Nanobody design against a hydroxymyristoyl-ACP dehydratase

The site on this hydroxymyristoyl-ACP dehydratase, from the PVC group of bacteria, posed a problem of mixed chemistry. Made largely of loops, it combined aromatic and aliphatic side chains with polar backbone groups, so a binder had to cover greasy surface while satisfying any hydrogen-bonding groups it buried. All structures and outcomes here were computed, and experiments might show otherwise.

Target sequence: MHIRTEIKQHMRSLDRAGGSPSADFVFPGAFTGFSGHFPGQPVLPGVCFIEAAVALLEAWHGREATVRQVSNAKFSRMVLPDQPVALRCVKFTNDDHGGRAAIVCEHDGAKAAEFVLDYDLVRDVKS

Starting nanobody: QVQLQESGGGLVQAGGSLRLSCAASGTVSEILGMGWYRQAPGKERELVAGILVDGTTTYADSVKSRFTISRDNAKNTVYLQMNSLKPEDTAVYYCAAIPWWTNRIDYWGQGTQVTVSS

The predicted pose of the binder on its target:
Amino acid sequence: MHIRTEIKQHMRSLDRAGGSPSADFVFPGAFTGFSGHFPGQPVLPGVCFIEAAVALLEAWHGREATVRQVSNAKFSRMVLPDQPVALRCVKFTNDDHGGRAAIVCEHDGAKAAEFVLDYDLVRDVKS
Amino acid sequence: QVQLQESGGGLVQAGGSLRLSCAASGTVSEILGMGWYRQAPGKERELVAGILVDGTTTYADSVKSRFTISRDNAKNTVYLQMNSLKPEDTAVYYCAAIPWWTNRIDYWGQGTQVTVSS
Repeated sequence: MHIRTEIKQHMRSLDRAGGSPSADFVFPGAFTGFSGHFPGQPVLPGVCFIEAAVALLEAWHGREATVRQVSNAKFSRMVLPDQPVALRCVKFTNDDHGGRAAIVCEHDGAKAAEFVLDYDLVRDVKS
Repeated sequence: QVQLQESGGGLVQAGGSLRLSCAASGTVSEILGMGWYRQAPGKERELVAGILVDGTTTYADSVKSRFTISRDNAKNTVYLQMNSLKPEDTAVYYCAAIPWWTNRIDYWGQGTQVTVSS
């Protein structure tokens, strides 16, 4: 299964009206991103923060996106199963071809992750 | 990129003690957790003990109460205190590190031999 498709199932409170993308995510213990852990503790991996941010951008645009670059990534707080994490785009520029989004991920009132995405939007295929 | 360097292995009599050290260098801020695996001849590599950045520890059942993992954050070094050693503990002990990115073991040390004689 494509993990981004699974991540989208756990997106909550998508804000498309405010001009900047934001949403909350809550991942259950069965989420595929928790499998394969050492030392047997389920912790949300950094790649899942990235994939959640792309899922947010895709939902906000209504189009598929491809990441060109992830920059300035920092991870500072563990997110465990059933713990809400808020993704907020704090700096955002975009056009018909893609964009640049600075994402902050918060858990329990504190920053858990932050990074910048440069992304391309996949061309609409319409008849 | 993270480099791991083990030390402290050697030969010891059954019932004795050893302390292994693993120093991490490079991009150590990417490390979510560190720990120890071991591999005896003819066996698969197995978890011994692990510690996460929040202090959470995990131990294999076979080493509980005898081994203690700890971390010195200032030195980016993890220790394994091994007490009441048995011949069954004879193995190559590998330091391992998990980055935040994958939450999987991406970094291994070269290993240090521990030999417990009867």

Numbering ran sequentially along each chain and followed no antibody scheme. Each variant was built on the running best and compared with it.

1. With leucine 52 changed to isoleucine and isoleucine 105 to arginine, predicted binding deteriorated sharply. Leu52 in CDR2 had rested against target Pro39, Gln41 and Met78, and Ile105 in CDR3 against target Phe38. The variant could not be placed reliably, leaving it unclear whether the altered branching or the new charge was responsible.

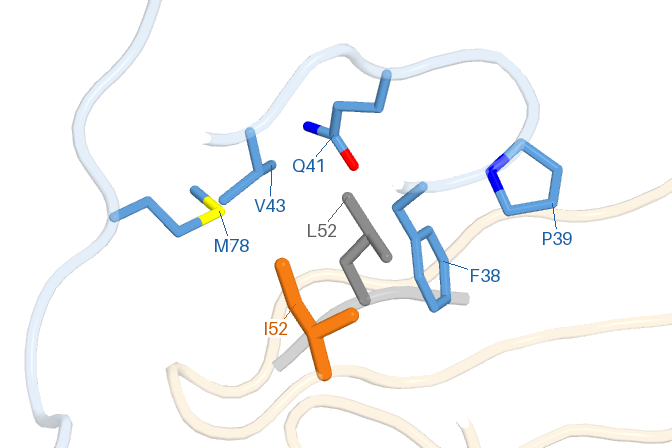
Leucine 52 to isoleucine near target Pro39, Gln41 and Met78, with the old side chain gray, the new one orange and target residues blue. Throughout, dashed lines are the polar contacts of just the one model drawn; only those that persist from model to model count as bonds in the text.

2. Introduced into CDR1, glycine 35 to phenylalanine was a major setback for modelled binding. Gly35 had only grazed target Phe38, and no dependable complex emerged with the replacement. There was probably no room for a ring here.

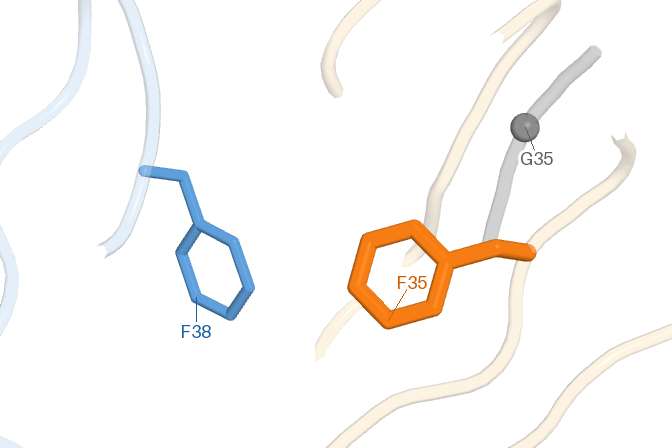
Glycine 35 to phenylalanine beside target Phe38.

3. Applied to the running best, leucine 32 to phenylalanine with leucine 52 to lysine was predicted to disfavor binding strongly. Leu32 in CDR1 had covered target Val43 and Met78, sharing the methionine with Leu52. The variant had no clear binding position. Extra bulk or a charge on this greasy patch could each have been the cause.

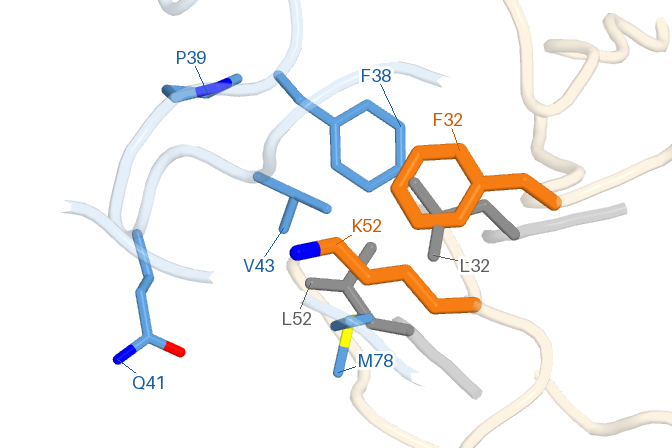
Leucine 32 to phenylalanine and leucine 52 to lysine, with target Gln41, Val43 and Met78.

4. When the binder carried glycine 50 to threonine and aspartate 54 to serine, both in CDR2, its expected affinity fell steeply. Gly50 had lain just within reach of target Phe38 and Pro39, while Asp54 had touched target Met78. Threonine may have crowded the target loop, but without a trustworthy structure or a single-change variant, this remained a guess.

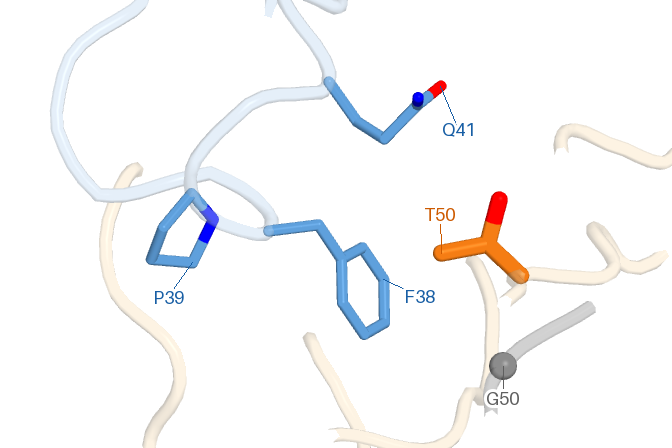
Glycine 50 to threonine near target Phe38, Pro39 and Gln41.

5. For the variant with tryptophan 100 to glutamate and asparagine 103 to leucine, computed binding deteriorated greatly. In CDR3, Trp100 had stretched along target Phe75 to Met78, and Asn103 had hydrogen-bonded to target His37 and the backbone of Val43. No convincing complex remained, plausibly because a broad packing surface and a polar anchor were removed together. The starting design was still the running best.

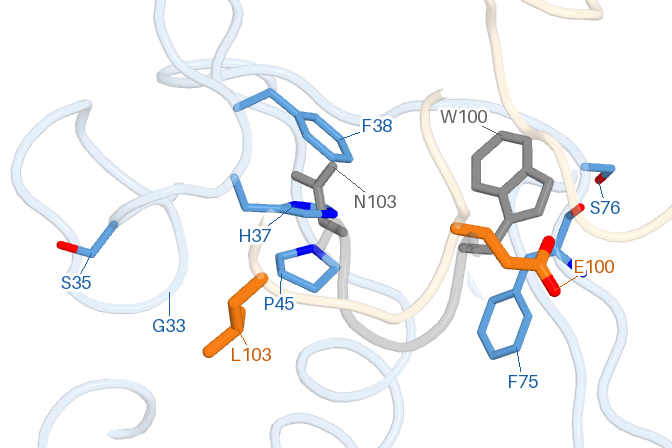
Tryptophan 100 to glutamate and asparagine 103 to leucine, with target His37, Pro45, Phe75 and Ser76.

6. Introduced into CDR2, leucine 52 to tyrosine with threonine 58 to phenylalanine was a predicted improvement for binding. Tyr52 kept target Gln41 and Met78, added Phe38 and Val43, and hydrogen-bonded to the Gln41 backbone. Phe58 lay against target Phe38 and Gln41. Both positions lost contact with target Pro39, including the threonine's hydrogen bond to its backbone. Elsewhere, binder Asn103 gained a main-chain hydrogen bond with target His37, and binder Ile105 left target Phe38. Wider aromatic coverage of the loop probably outweighed the losses, and both changes were carried forward.

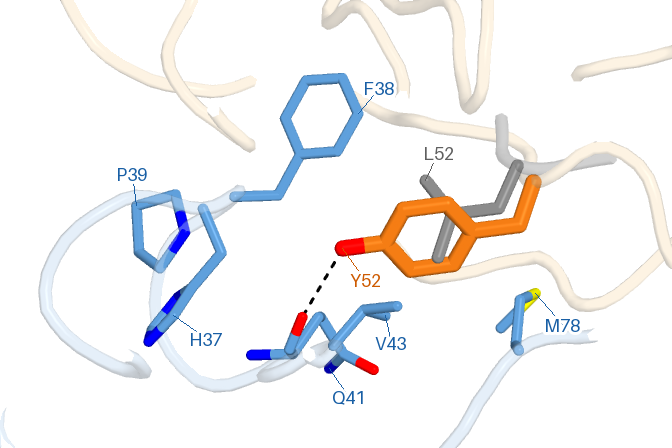
Leucine 52 to tyrosine among target Phe38, Gln41, Val43 and Met78.

7. Applied to the new running best, tyrosine 52 to threonine strongly disfavored modelled binding. The ring had spanned target Phe38, Gln41, Val43 and Met78, and without it the nanobody could not be positioned with confidence. Threonine was probably too short and polar for a patch that leucine had also been able to reach.

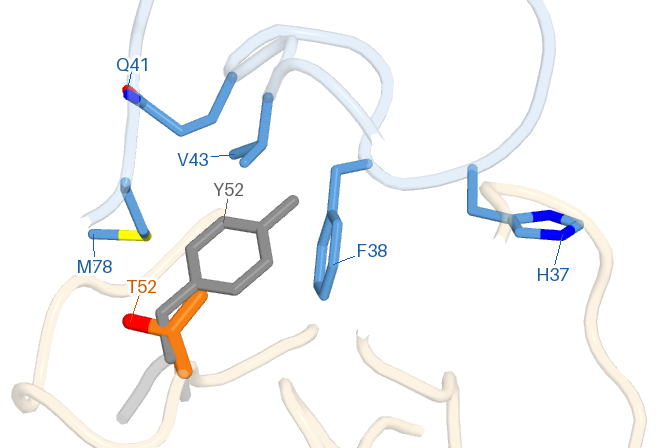
Tyrosine 52 to threonine, with target Phe38, Gln41, Val43 and Met78.

8. When the binder carried tryptophan 101 to leucine in CDR3, its predicted affinity rose. Leu101 preserved the main-chain hydrogen bonds with target Gly46 and Val47 and the packing against those residues and Phe75. It no longer reached target Ile50 or Ala73, and binder Leu47 lost touch with target Pro39. The contacts alone did not explain the gain, although a smaller side chain may have fitted with less strain. The change was kept.

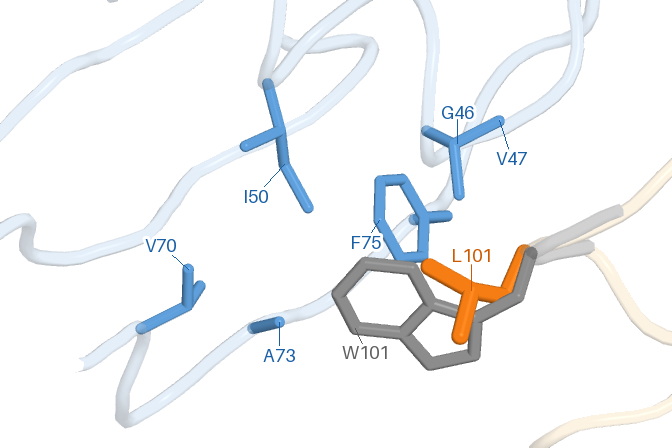
Tryptophan 101 to leucine near target Gly46, Val47, Ile50, Ala73 and Phe75.

9. For the asparagine 103 to tryptophan variant, binding was predicted to deteriorate. Asn103 had touched target Pro45 and shared a main-chain hydrogen bond with His37. Tryptophan spread across target Ile3, Gly36, Pro45, Val47 and Cys48, and binder Leu47 regained target Pro39, but the hydrogen bond disappeared. The added surface apparently did not repay the loss of that backbone pairing.

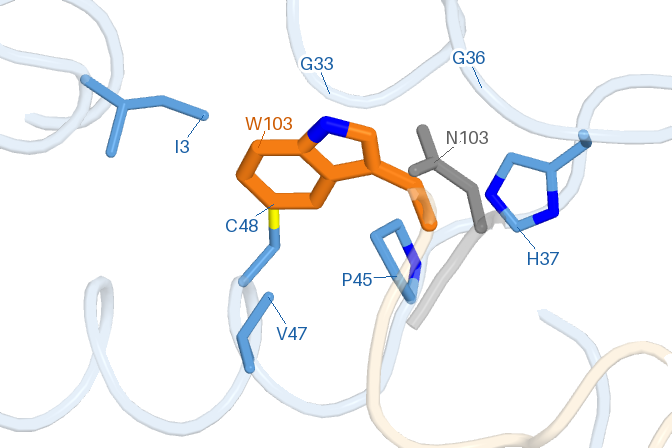
Asparagine 103 to tryptophan among target Ile3, His37, Pro45, Val47 and Cys48.

10. Introduced into CDR3, arginine 104 to lysine was roughly neutral for computed binding. Arginine had made no lasting contact, and lysine only brushed target His37. Exchanging positive side chains at the margin of the interface seemed to matter little, and Arg104 stayed.

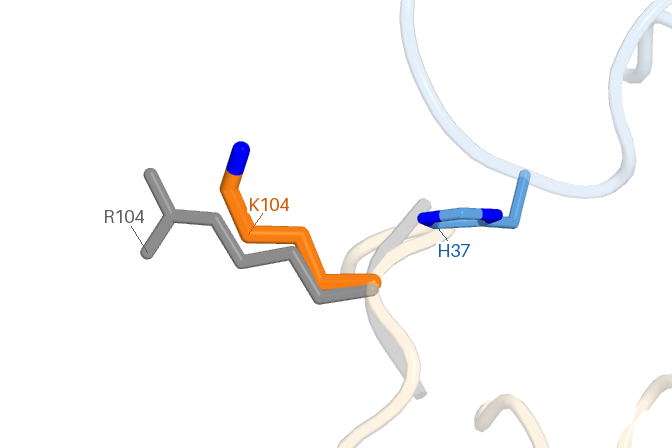
Arginine 104 to lysine beside target His37.

11. Applied together, leucine 101 to aspartate and isoleucine 105 to histidine heavily disfavored predicted binding. Asp101 scarcely reached target Val47, losing the leucine's packing and its main-chain hydrogen bonds. His105 lost the isoleucine's contact with target His37. Binder Thr102 picked up target Pro45, but binder Trp100 left target Arg77, and binder Asn103 lost its backbone bond to target His37. A carboxylate is costly to bury in nonpolar surroundings and may have displaced CDR3, though the histidine could also have contributed.

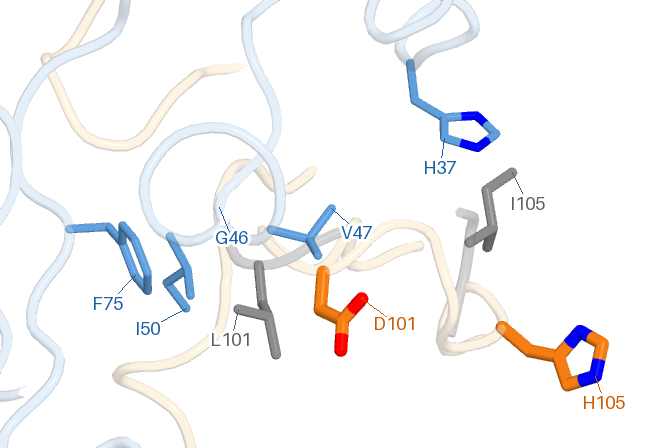
Leucine 101 to aspartate and isoleucine 105 to histidine, with target His37, Gly46, Val47 and Phe75.

12. With isoleucine 98 changed to arginine in CDR3, the binder's expected affinity rose. Isoleucine had simply leaned on target His37 and Phe38. Arginine kept the Phe38 contact and hydrogen-bonded to the backbone of target His37 and Val43. Binder Tyr37, in the framework, also gained contact with target His37, and binder Ile105 with target Phe38. Arginine probably suited the position because its long stem could lie against a ring while its tip donated hydrogen bonds to loop carbonyls. This variant became the running best.

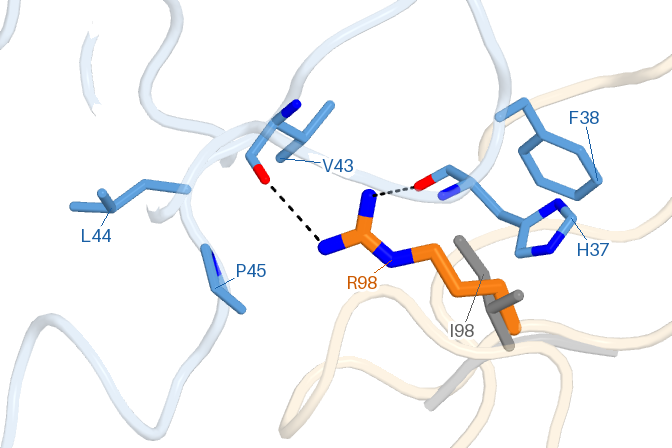
Isoleucine 98 to arginine near target His37, Phe38 and Val43.

13. For the variant with phenylalanine 58 to asparagine and leucine 101 to phenylalanine, modelled binding deteriorated. Asn58 kept target Gln41 and hydrogen-bonded to the Pro39 backbone, but both it and binder Arg98 lost target Phe38. Phe101 retained the leucine's contacts and added target Ile50. Uncovering Phe38 was one plausible cost and restoring bulk at binder position 101 another, but the two were not separated.

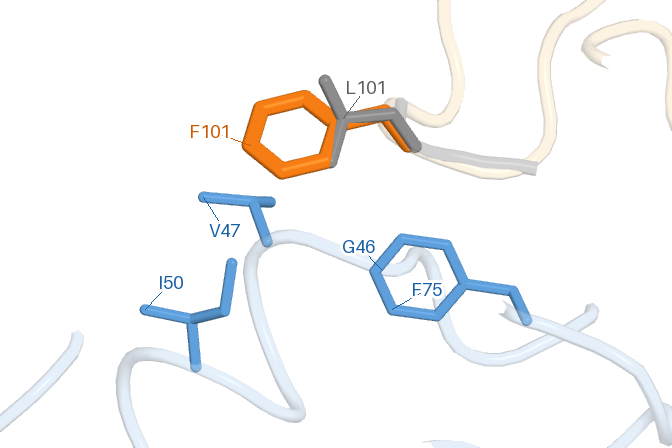
Leucine 101 to phenylalanine among target Gly46, Val47, Ile50 and Phe75.

14. Introduced together, phenylalanine 58 to threonine and asparagine 103 to glycine were a large predicted setback. Thr58 made no stable contact where the ring had met target Phe38 and Gln41. Asn103 had by now been hydrogen-bonding to the backbone of target Gly33, Ser35 and His37, whereas glycine merely skimmed His37 and Pro45. Binder Tyr37 also lost its hold on target His37 and Phe38. The pair seemed to loosen the grip on this whole loop.

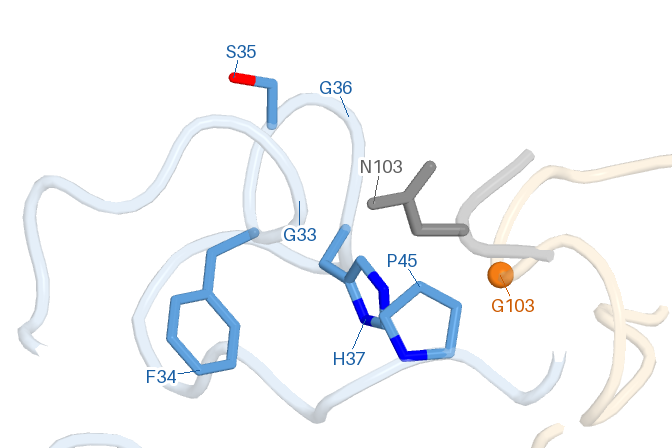
Asparagine 103 to glycine near target Gly33, Ser35, His37 and Pro45.

15. Applied to the running best, tyrosine 52 to phenylalanine was about binding-neutral in the predictions. The ring still met target Phe38, Gln41, Val43 and Met78, but the hydrogen bond to the Gln41 backbone was gone. This suggested that the hydroxyl added little. Tyr52 was retained.

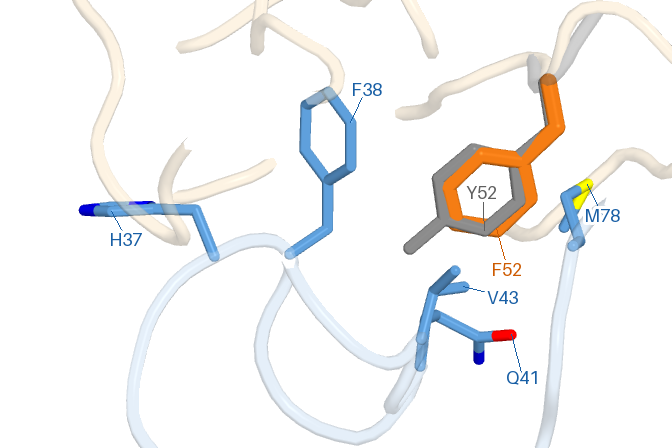
Tyrosine 52 to phenylalanine, with target Phe38, Gln41, Val43 and Met78.

16. When the binder carried tyrosine 52 to tryptophan, its computed affinity held roughly steady. The indole covered the same target residues as tyrosine, without the hydrogen bond to Gln41. The patch appeared to accept a larger ring without rewarding it, and the change was not kept.

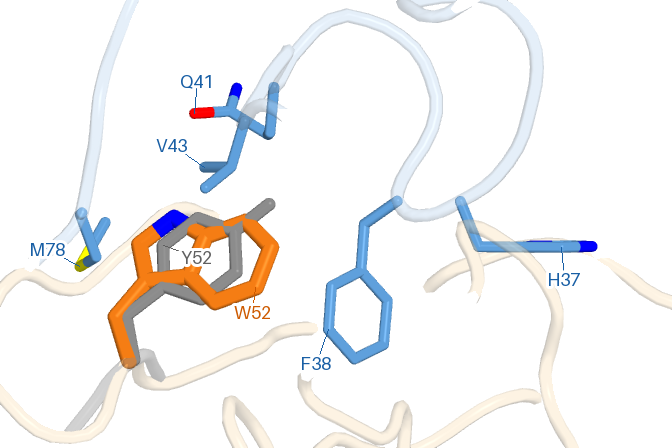
Tyrosine 52 to tryptophan among target Phe38, Gln41, Val43 and Met78.

The best design overall was variant 12, which combined leucine 52 to tyrosine, threonine 58 to phenylalanine, isoleucine 98 to arginine and tryptophan 101 to leucine. It was predicted to bind far better than the starting nanobody, and its interface was modelled with confidence.

Final nanobody: QVQLQESGGGLVQAGGSLRLSCAASGTVSEILGMGWYRQAPGKERELVAGIYVDGTTFYADSVKSRFTISRDNAKNTVYLQMNSLKPEDTAVYYCAARPWLTNRIDYWGQGTQVTVSS

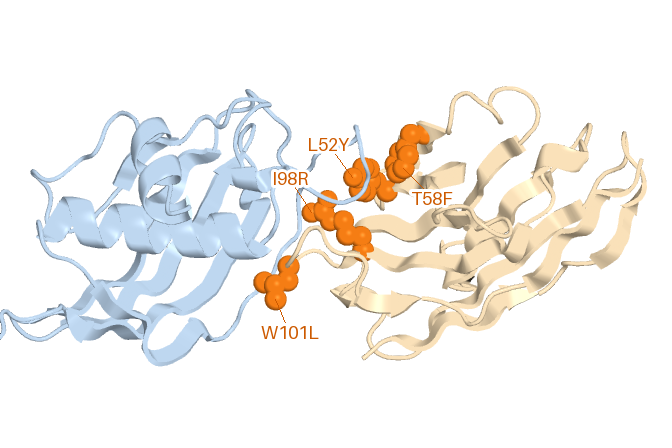
The whole final complex, with the target pale blue, the binder pale orange and the side chains that differ from the start as orange spheres.

For this target, the predictions favored aromatic cover over its Phe38, Gln41, Val43 and Met78. Tyrosine, phenylalanine and tryptophan served about equally at binder position 52. Phenylalanine accompanied them at 58, although that position was never changed alone. Binder Leu32 and Trp100 extended the packing around target Met78, and were likewise replaced only in paired changes.

In CDR3, the predictions favored hydrogen bonds to the target's backbone, from arginine at 98 and asparagine at 103. At 101 they preferred a medium-sized hydrophobic residue, leucine, with its main chain paired to target Gly46 and Val47.

They argued against a bulky ring at binder positions 35 or 103 and against a short polar residue at 52. Less certainly, because other changes came along, they disfavored charge at 52, 100, 101 or 105, a larger residue in place of Gly50, and leucine or glycine at 103. Touching more of the target did not by itself improve predicted binding, and the favored designs combined well-fitted nonpolar packing with hydrogen bonds to the target's backbone.